The starting design is a 74-residue minibinder that rests its second and third helices against an HNH nuclease domain-containing protein from Myxococcota. All structures and binding effects described here are computed rather than measured, and may be mistaken.

Target sequence: MILDIVATDATFERTEIRGQPAWVGKCIHCLSHVVVGLDGEPIQRATIEHIVPRTHGGTDALDNLALACGRCNALKGMRLDARRRDDPKLVAIIERLRERKASRLRGAGT

Starting design: MTKEELIELIRREARAGGVSERIFANAAEVLRVFGYRPAIPFLEFWKEAPGMSERKKRALRAMIELTEEALRAQ

In silico complex, binder last:
């Protein structure tokens, strides 16, 4: 699952960290770096972010998934899971994340 | 060819080459939701993935070629 997200996200590039190959890309929320091993092992608390939260009916379909750093994922869980599904702030955040995911899609400019 | 015809051809190639059902299902989602162009780098990512057998690489190449043909026909 993590590698499927990496496979669609153009911000992820193969690089070396301490002589070990890894995928390095950007958190969907804060744009700080997120690191994943070549086999999909999360590094430095990289985590799967559900754009629509599961508690609000979000699916595990690839179009609803992105990678986030641990800090942003934890903050989203604390703040967004408590909000109502129709809360305008939650709706706005979901739309922003969808737009950003679409803009980062591999092959979008070709 | 239609997008669903492409997806069925790609399914056959994936099954023949032992490409996982998860990779195929996600490729089909990319095709249906995002279109032909993003599906190509998605399949190329898996073709070049570590530990990918030559049998699976050949299947992924065939899937890429089918997708490229369909894109050119647009």

On binder helix 2, Arg22 forms a salt bridge and Asn26 a hydrogen bond with target Asp4. Binder Glu29, Val33 and Phe34 follow the target loop from Ala61 to Asp63. On helix 3, Phe42, Phe45 and Trp46 cover the target's N-terminal helix, while binder Arg37, Pro38 and Pro41 meet its C-terminal tail.

## Round 1: positions 29 and 34

Mutating Glu29 to Asp and Phe34 to Leu is predicted to impair binding relative to the start. Glu29 hydrogen-bonds to the backbone of target Leu62 and Asp63, and Phe34 lies against target Asp63 and Leu105. The smaller replacements may fall short of these partners, but the variant cannot be placed reliably and the two effects cannot be separated.

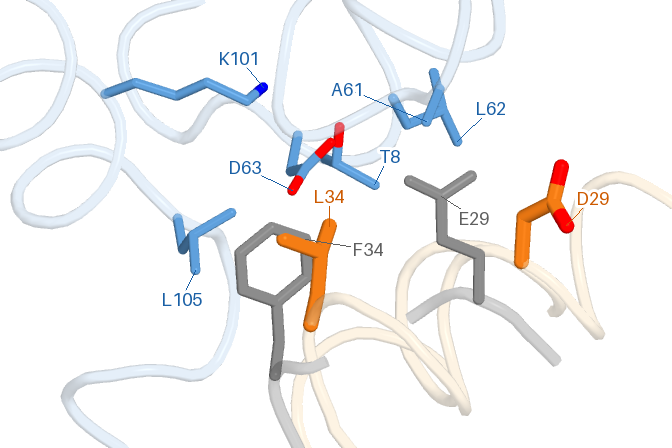
Glu29 to Asp and Phe34 to Leu near target Leu62, Asp63 and Leu105, with old side chains gray, new ones orange and target residues blue. Each close-up shows one of several predicted models, with close polar atoms joined by dashes; some don't hold up in repeat predictions, and the text doesn't count them.

## Round 2: position 38

Pro38 to Trp scores far below the start. The compact proline ring in helix 3 sits against target Leu105. No dependable binding mode emerges for the variant, possibly because a bulky indole finds no room beside the target's tail.

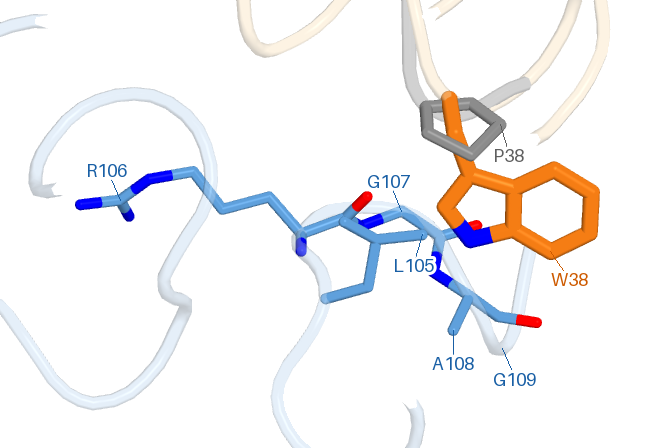
Pro38 to Trp, laid onto the earlier pose beside target Leu105 to Gly109.

## Round 3: positions 38 and 50

With Pro38 to Asp and Pro50 to Ile, the modelled interaction gets much weaker. Pro50, in a binder loop, only grazes target Leu38, whereas Asp38 would put a charge where proline meets the nonpolar target Leu105. That makes position 38 the likelier cause, although the mutations come together and the new geometry is uncertain.

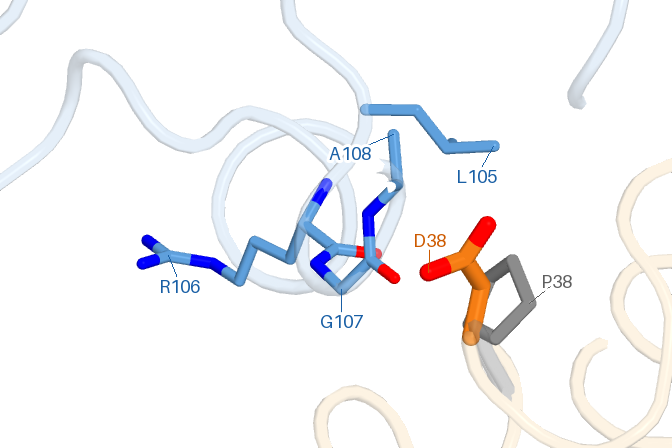
Pro38 to Asp, superimposed on the earlier pose near target Leu105 to Ala108.

## Round 4: positions 22 and 26

The variant combining Arg22 to Ile and Asn26 to Ile is expected to be a far weaker binder, so the start remains the current lead. Both original side chains offer polar groups to target Asp4, and Asn26 also touches target Leu62. Isoleucine can supply neither the salt bridge nor the hydrogen bond, which probably explains why no convincing complex is obtained.

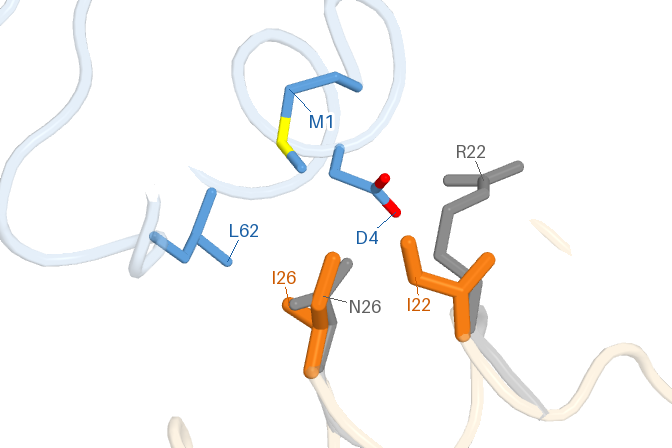
Arg22 to Ile and Asn26 to Ile, laid onto the earlier pose by target Met1, Asp4 and Leu62.

## Round 5: position 42

Phe42 to Tyr comes out far ahead in the prediction and becomes the current lead. The ring still lies over target Asp4, Ala7 and Thr8, and the residue now also hydrogen-bonds to Asp4. Adding a hydroxyl appears to satisfy the carboxylate while preserving the aromatic fit, outweighing the packing that binder Asn26 loses against that same aspartate.

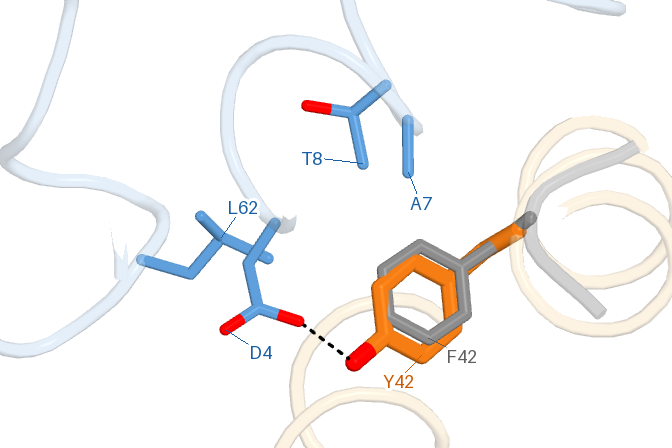
Phe42 to Tyr among target Asp4, Ala7, Thr8 and Leu62.

## Round 6: positions 29 and 42

Glu29 to Leu with Tyr42 to His scores below the current lead. Leu29 stays against target Ala61, Leu62 and Asp63 but gives up the hydrogen bonds to their backbone. His42 keeps contact with target Ala7 and Thr8 while losing Asp4, and a hydrogen bond from binder Trp46 to that aspartate also disappears. Polar losses at either site could account for the decline.

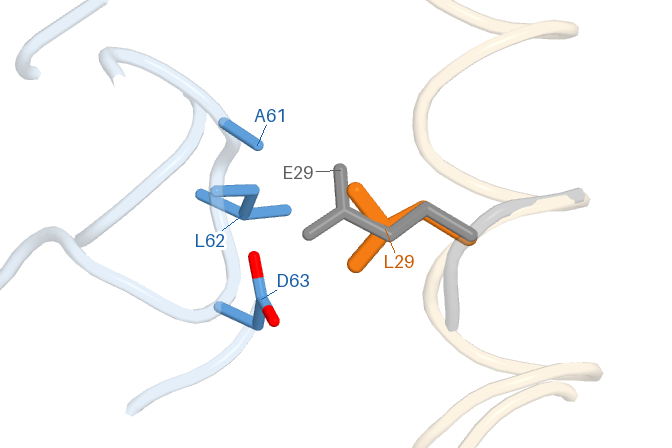
Glu29 to Leu beside target Ala61, Leu62 and Asp63.

## Round 7: position 37

Arg37 to Gln leaves predicted binding essentially unchanged and is not carried forward. In the current lead, the arginine only brushes target Gly107, while glutamine hydrogen-bonds to the backbone of target Thr110. The positive charge thus seems dispensable, and a bond to a probably mobile chain end may be worth little.

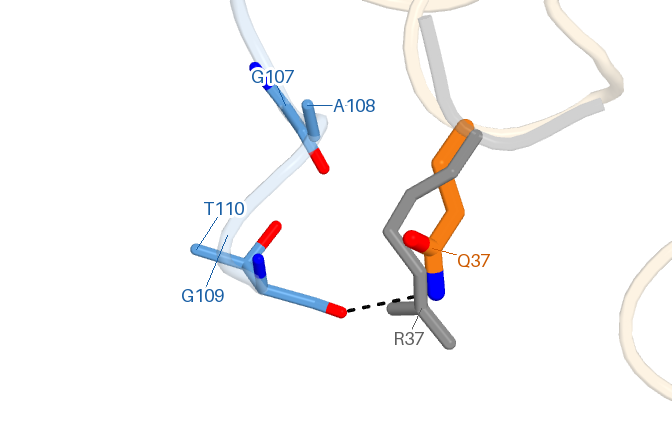
Arg37 to Gln alongside target Gly107 to Thr110.

## Round 8: position 37

Changing Arg37 to Tyr makes the modelled interaction much weaker. The variant has no well-defined placement, and losing arginine's faint contact with target Gly107 hardly explains so large an effect. A rigid ring may fit beside the tail less easily than flexible arginine or glutamine.

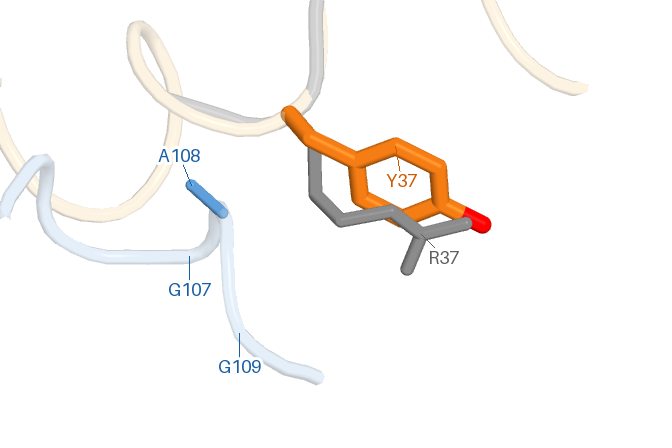
Arg37 to Tyr near target Gly107, Ala108 and Gly109.

## Round 9: position 45

Phe45 to Leu falls far behind the current lead in the prediction. The phenyl ring spans a hydrophobic patch formed by target Leu3, Val6, Ala7 and Trp23. Leucine is also nonpolar but lacks that broad, flat face and presumably covers the patch less well, though its contacts cannot be assigned with confidence.

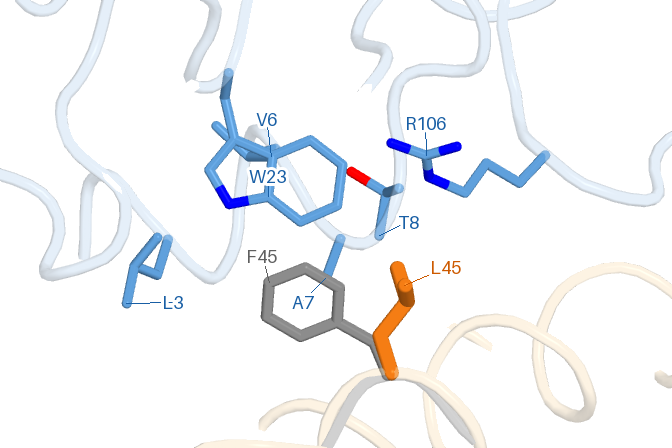
Phe45 to Leu, overlaid on the earlier pose among target Leu3, Val6, Ala7 and Trp23.

## Round 10: positions 29 and 34

Together, Glu29 to Phe and Phe34 to Tyr score about level with the current lead, which is retained. Phe29 covers target Ala61 to Asp63, losing the backbone hydrogen bonds but also removing a negative charge close to Asp63. Tyr34 keeps contact with target Asp63 and Leu105, though not Lys101. Gains and losses may cancel, or both mutations may be nearly neutral.

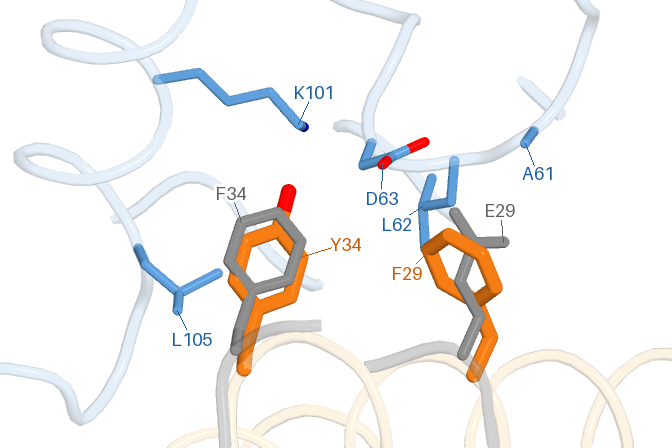
Glu29 to Phe and Phe34 to Tyr with target Ala61 to Asp63, Lys101 and Leu105.

## Round 11: position 46

Trp46 to Lys is predicted to impair binding severely. The indole leans on target Leu3 and donates a hydrogen bond to target Asp4. Lysine could in principle pair with the aspartate, yet the variant finds no reliable pose, suggesting that charge cannot replace a large ring with a firmly oriented donor.

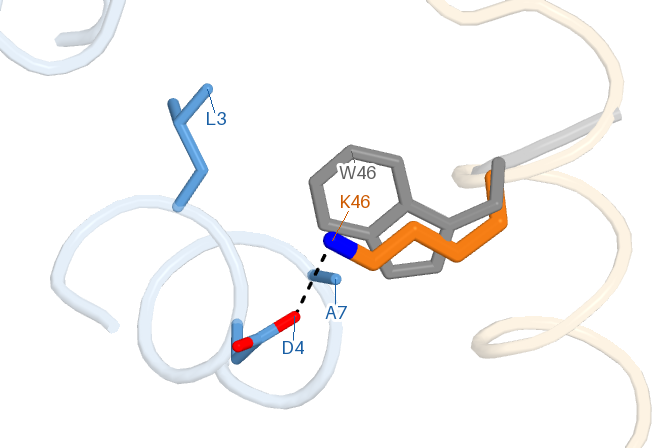
Trp46 to Lys next to target Leu3, Asp4 and Ala7.

## Round 12: positions 34 and 41

With Phe34 to Tyr and Pro41 to Leu, the modelled interaction gets stronger, and both mutations join Tyr42 in the current lead. Tyr34 meets target Asp63 and Leu105 but no longer Lys101, and Leu41 touches target Arg106 as proline did, so the contacts do not explain the gain. Leucine may steady helix 3 by restoring a backbone NH, but neither mutation is tested alone.

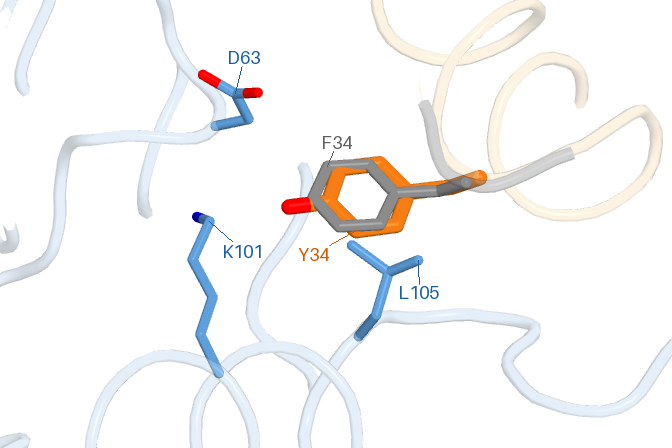
Phe34 to Tyr among target Asp63, Lys101 and Leu105.

## Round 13: position 34

Tyr34 to Leu scores far below the new lead. Tyrosine bridges target Asp63 and Leu105, linking the loop to the tail, and leucine may be too small to do so. The variant's placement is uncertain, but the result suggests that Leu34 also contributes to the decline in round 1.

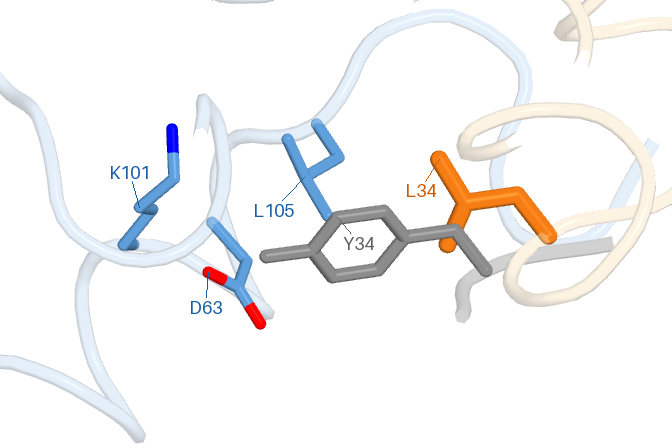
Tyr34 to Leu beside target Asp63, Lys101 and Leu105.

## Round 14: position 34

Mutating Tyr34 to Trp makes no appreciable difference to the prediction, and tyrosine stays. The indole preserves the contacts with target Asp63 and Leu105 and also reaches target Lys101. This site apparently accepts various aromatic rings, without rewarding the extra size.

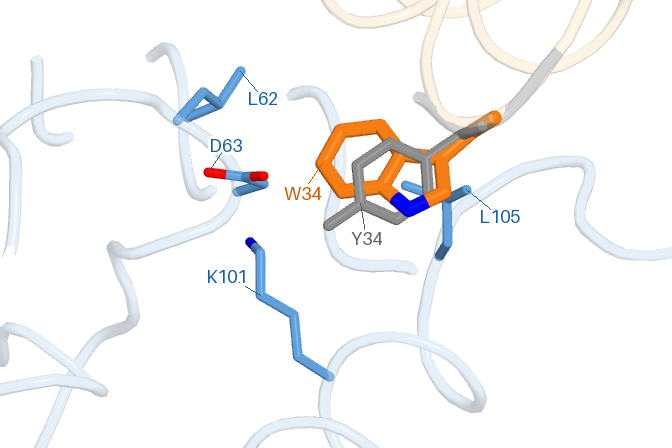
Tyr34 to Trp with target Leu62, Asp63, Lys101 and Leu105.

## Round 15: position 45

Phe45 to Asn is expected to give a much weaker binder. A short polar amide is a poor match for target Leu3, Val6, Ala7 and Trp23, which the ring covers. No trustworthy arrangement results, consistent with the loss of a hydrophobic anchor.

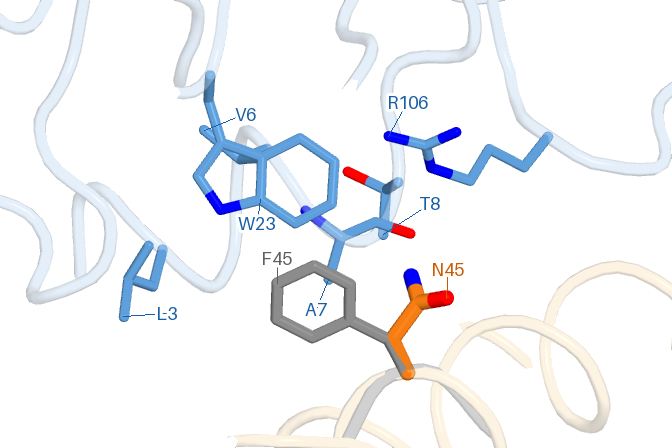
Phe45 to Asn, laid onto the earlier pose among target Leu3, Val6, Ala7 and Trp23.

## Round 16: position 37

Arg37 to Phe comes out far behind in the prediction. Arginine lies along target Gly107 and Thr110 in the current lead, whereas the variant cannot be positioned with any certainty. Since tyrosine fares similarly, the ring itself, rather than the hydroxyl, is the likely difficulty.

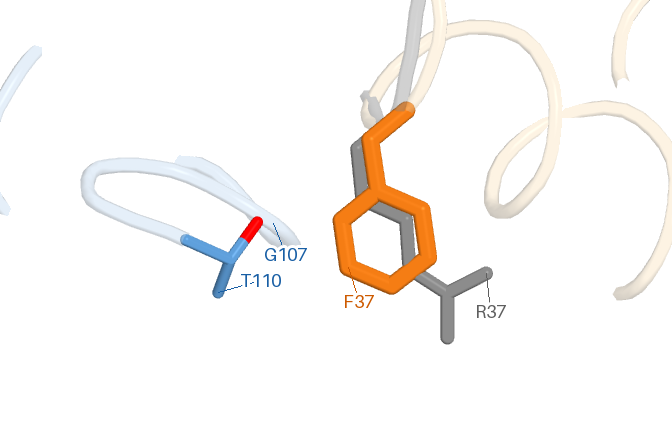
Arg37 to Phe near target Gly107 and Thr110.

## Round 17: position 45

For Phe45 to Met, the modelled interaction gets far weaker. Methionine still reaches target Leu3, Val6, Ala7 and Trp23, but the binder shifts. Its Val30 and Tyr34 come against target Thr8, and Tyr34 takes up contact with target Leu62 as Asn26 loses it. Binder Arg22 and Asn26 also lose their bonds to target Asp4. The phenyl ring may therefore help set the alignment of the whole interface.

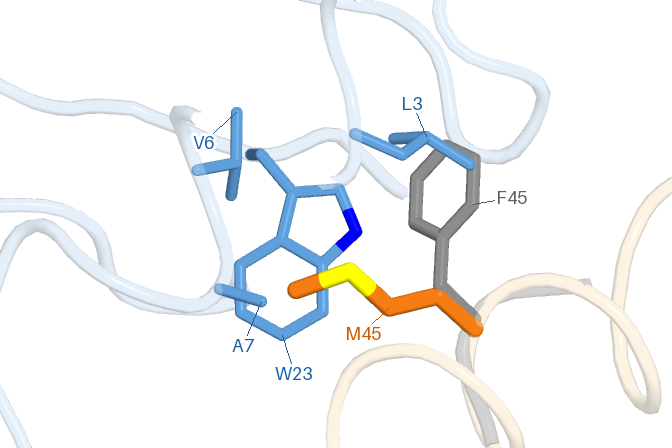
Phe45 to Met among target Leu3, Val6, Ala7 and Trp23, with the old binder laid onto the new pose.

## Round 18: position 29

Glu29 to Asn is predicted to improve binding and is carried forward. Glutamate holds a negative charge close to target Asp63, whereas neutral asparagine hydrogen-bonds to both the side chain and the backbone of that residue. Exchanging repulsion for a bond plausibly outweighs the lost contacts with target Ala61 and Leu62. Nearby, binder Val33 gains contact with target Asp63, and binder Tyr34 with target Lys101 and Ala102.

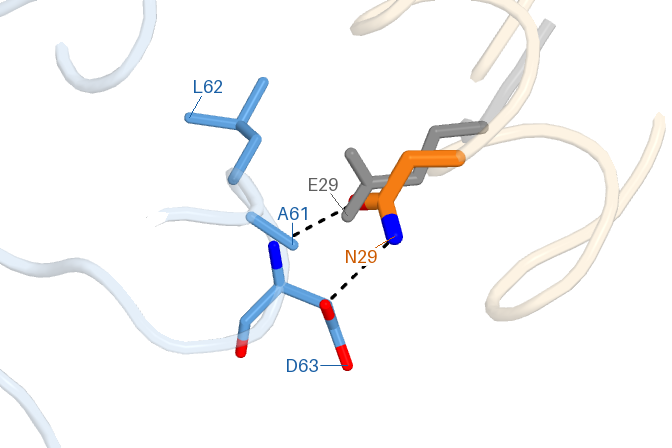
Glu29 to Asn beside target Ala61, Leu62 and Asp63.

## Round 19: positions 34 and 37

Tyr34 to Val with Arg37 to Trp scores far below the current lead. Valine keeps target Leu105 but loses Asp63, Lys101 and Ala102, while tryptophan touches target Gly107 as arginine does. Either mutation could be responsible, since earlier rounds disfavor both a smaller aliphatic residue at 34 and an aromatic one at 37.

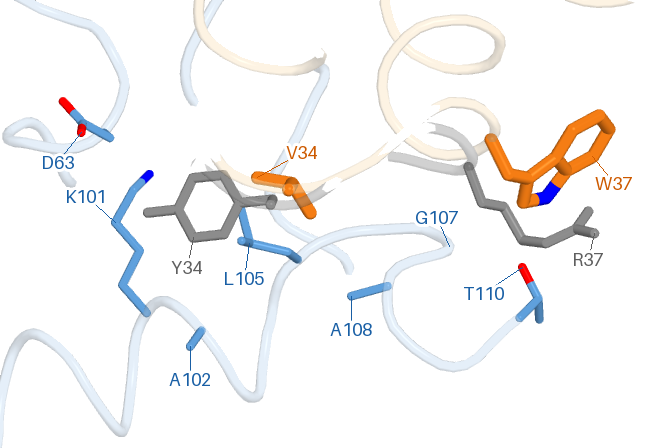
Tyr34 to Val and Arg37 to Trp with target Asp63, Lys101, Ala102, Leu105 and Gly107.

## The best design and what the target favors

The best design of the series is that of round 18, which carries Glu29 to Asn, Phe34 to Tyr, Pro41 to Leu and Phe42 to Tyr. Its interface is confidently modelled, and it is expected to be a far stronger binder than the start.

Final design: MTKEELIELIRREARAGGVSERIFANAANVLRVYGYRPAILYLEFWKEAPGMSERKKRALRAMIELTEEALRAQ

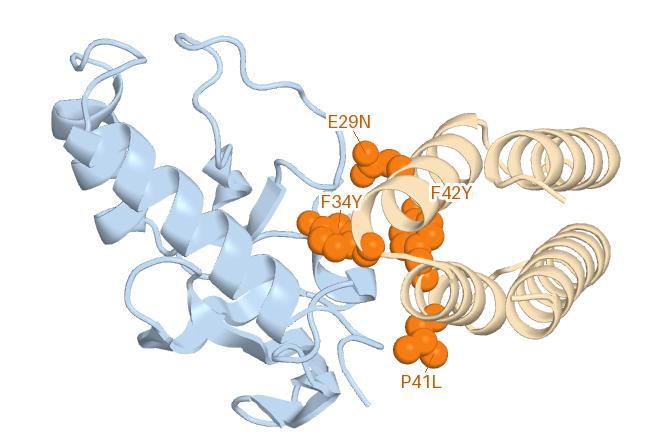
The final complex, with the target pale blue, the binder pale orange and the side chains that differ from the start as orange spheres.

The predictions favor a binder that surrounds target Asp4 with hydrogen-bond donors, here Arg22, Asn26, Tyr42 and Trp46, with tyrosine at 42 giving the largest predicted gain. The adjoining hydrophobic patch around target Val6, Ala7 and Trp23 prefers phenylalanine at binder position 45. Near target Asp63, the predictions favor a neutral amide at binder position 29 and an aromatic ring at 34 that also reaches target Leu105. Along the target's tail, they support proline at binder position 38 and flexible, polar arginine or glutamine at 37, while leucine at 41 is supported only in combination with Tyr34.

The same predictions argue against aromatic rings at 37, tryptophan and probably aspartate at 38, smaller aliphatic residues at 34, and leucine, methionine or asparagine at 45. They also disfavor lysine at 46 and the joint replacement of the polar residues at 22 and 26 with hydrophobic ones.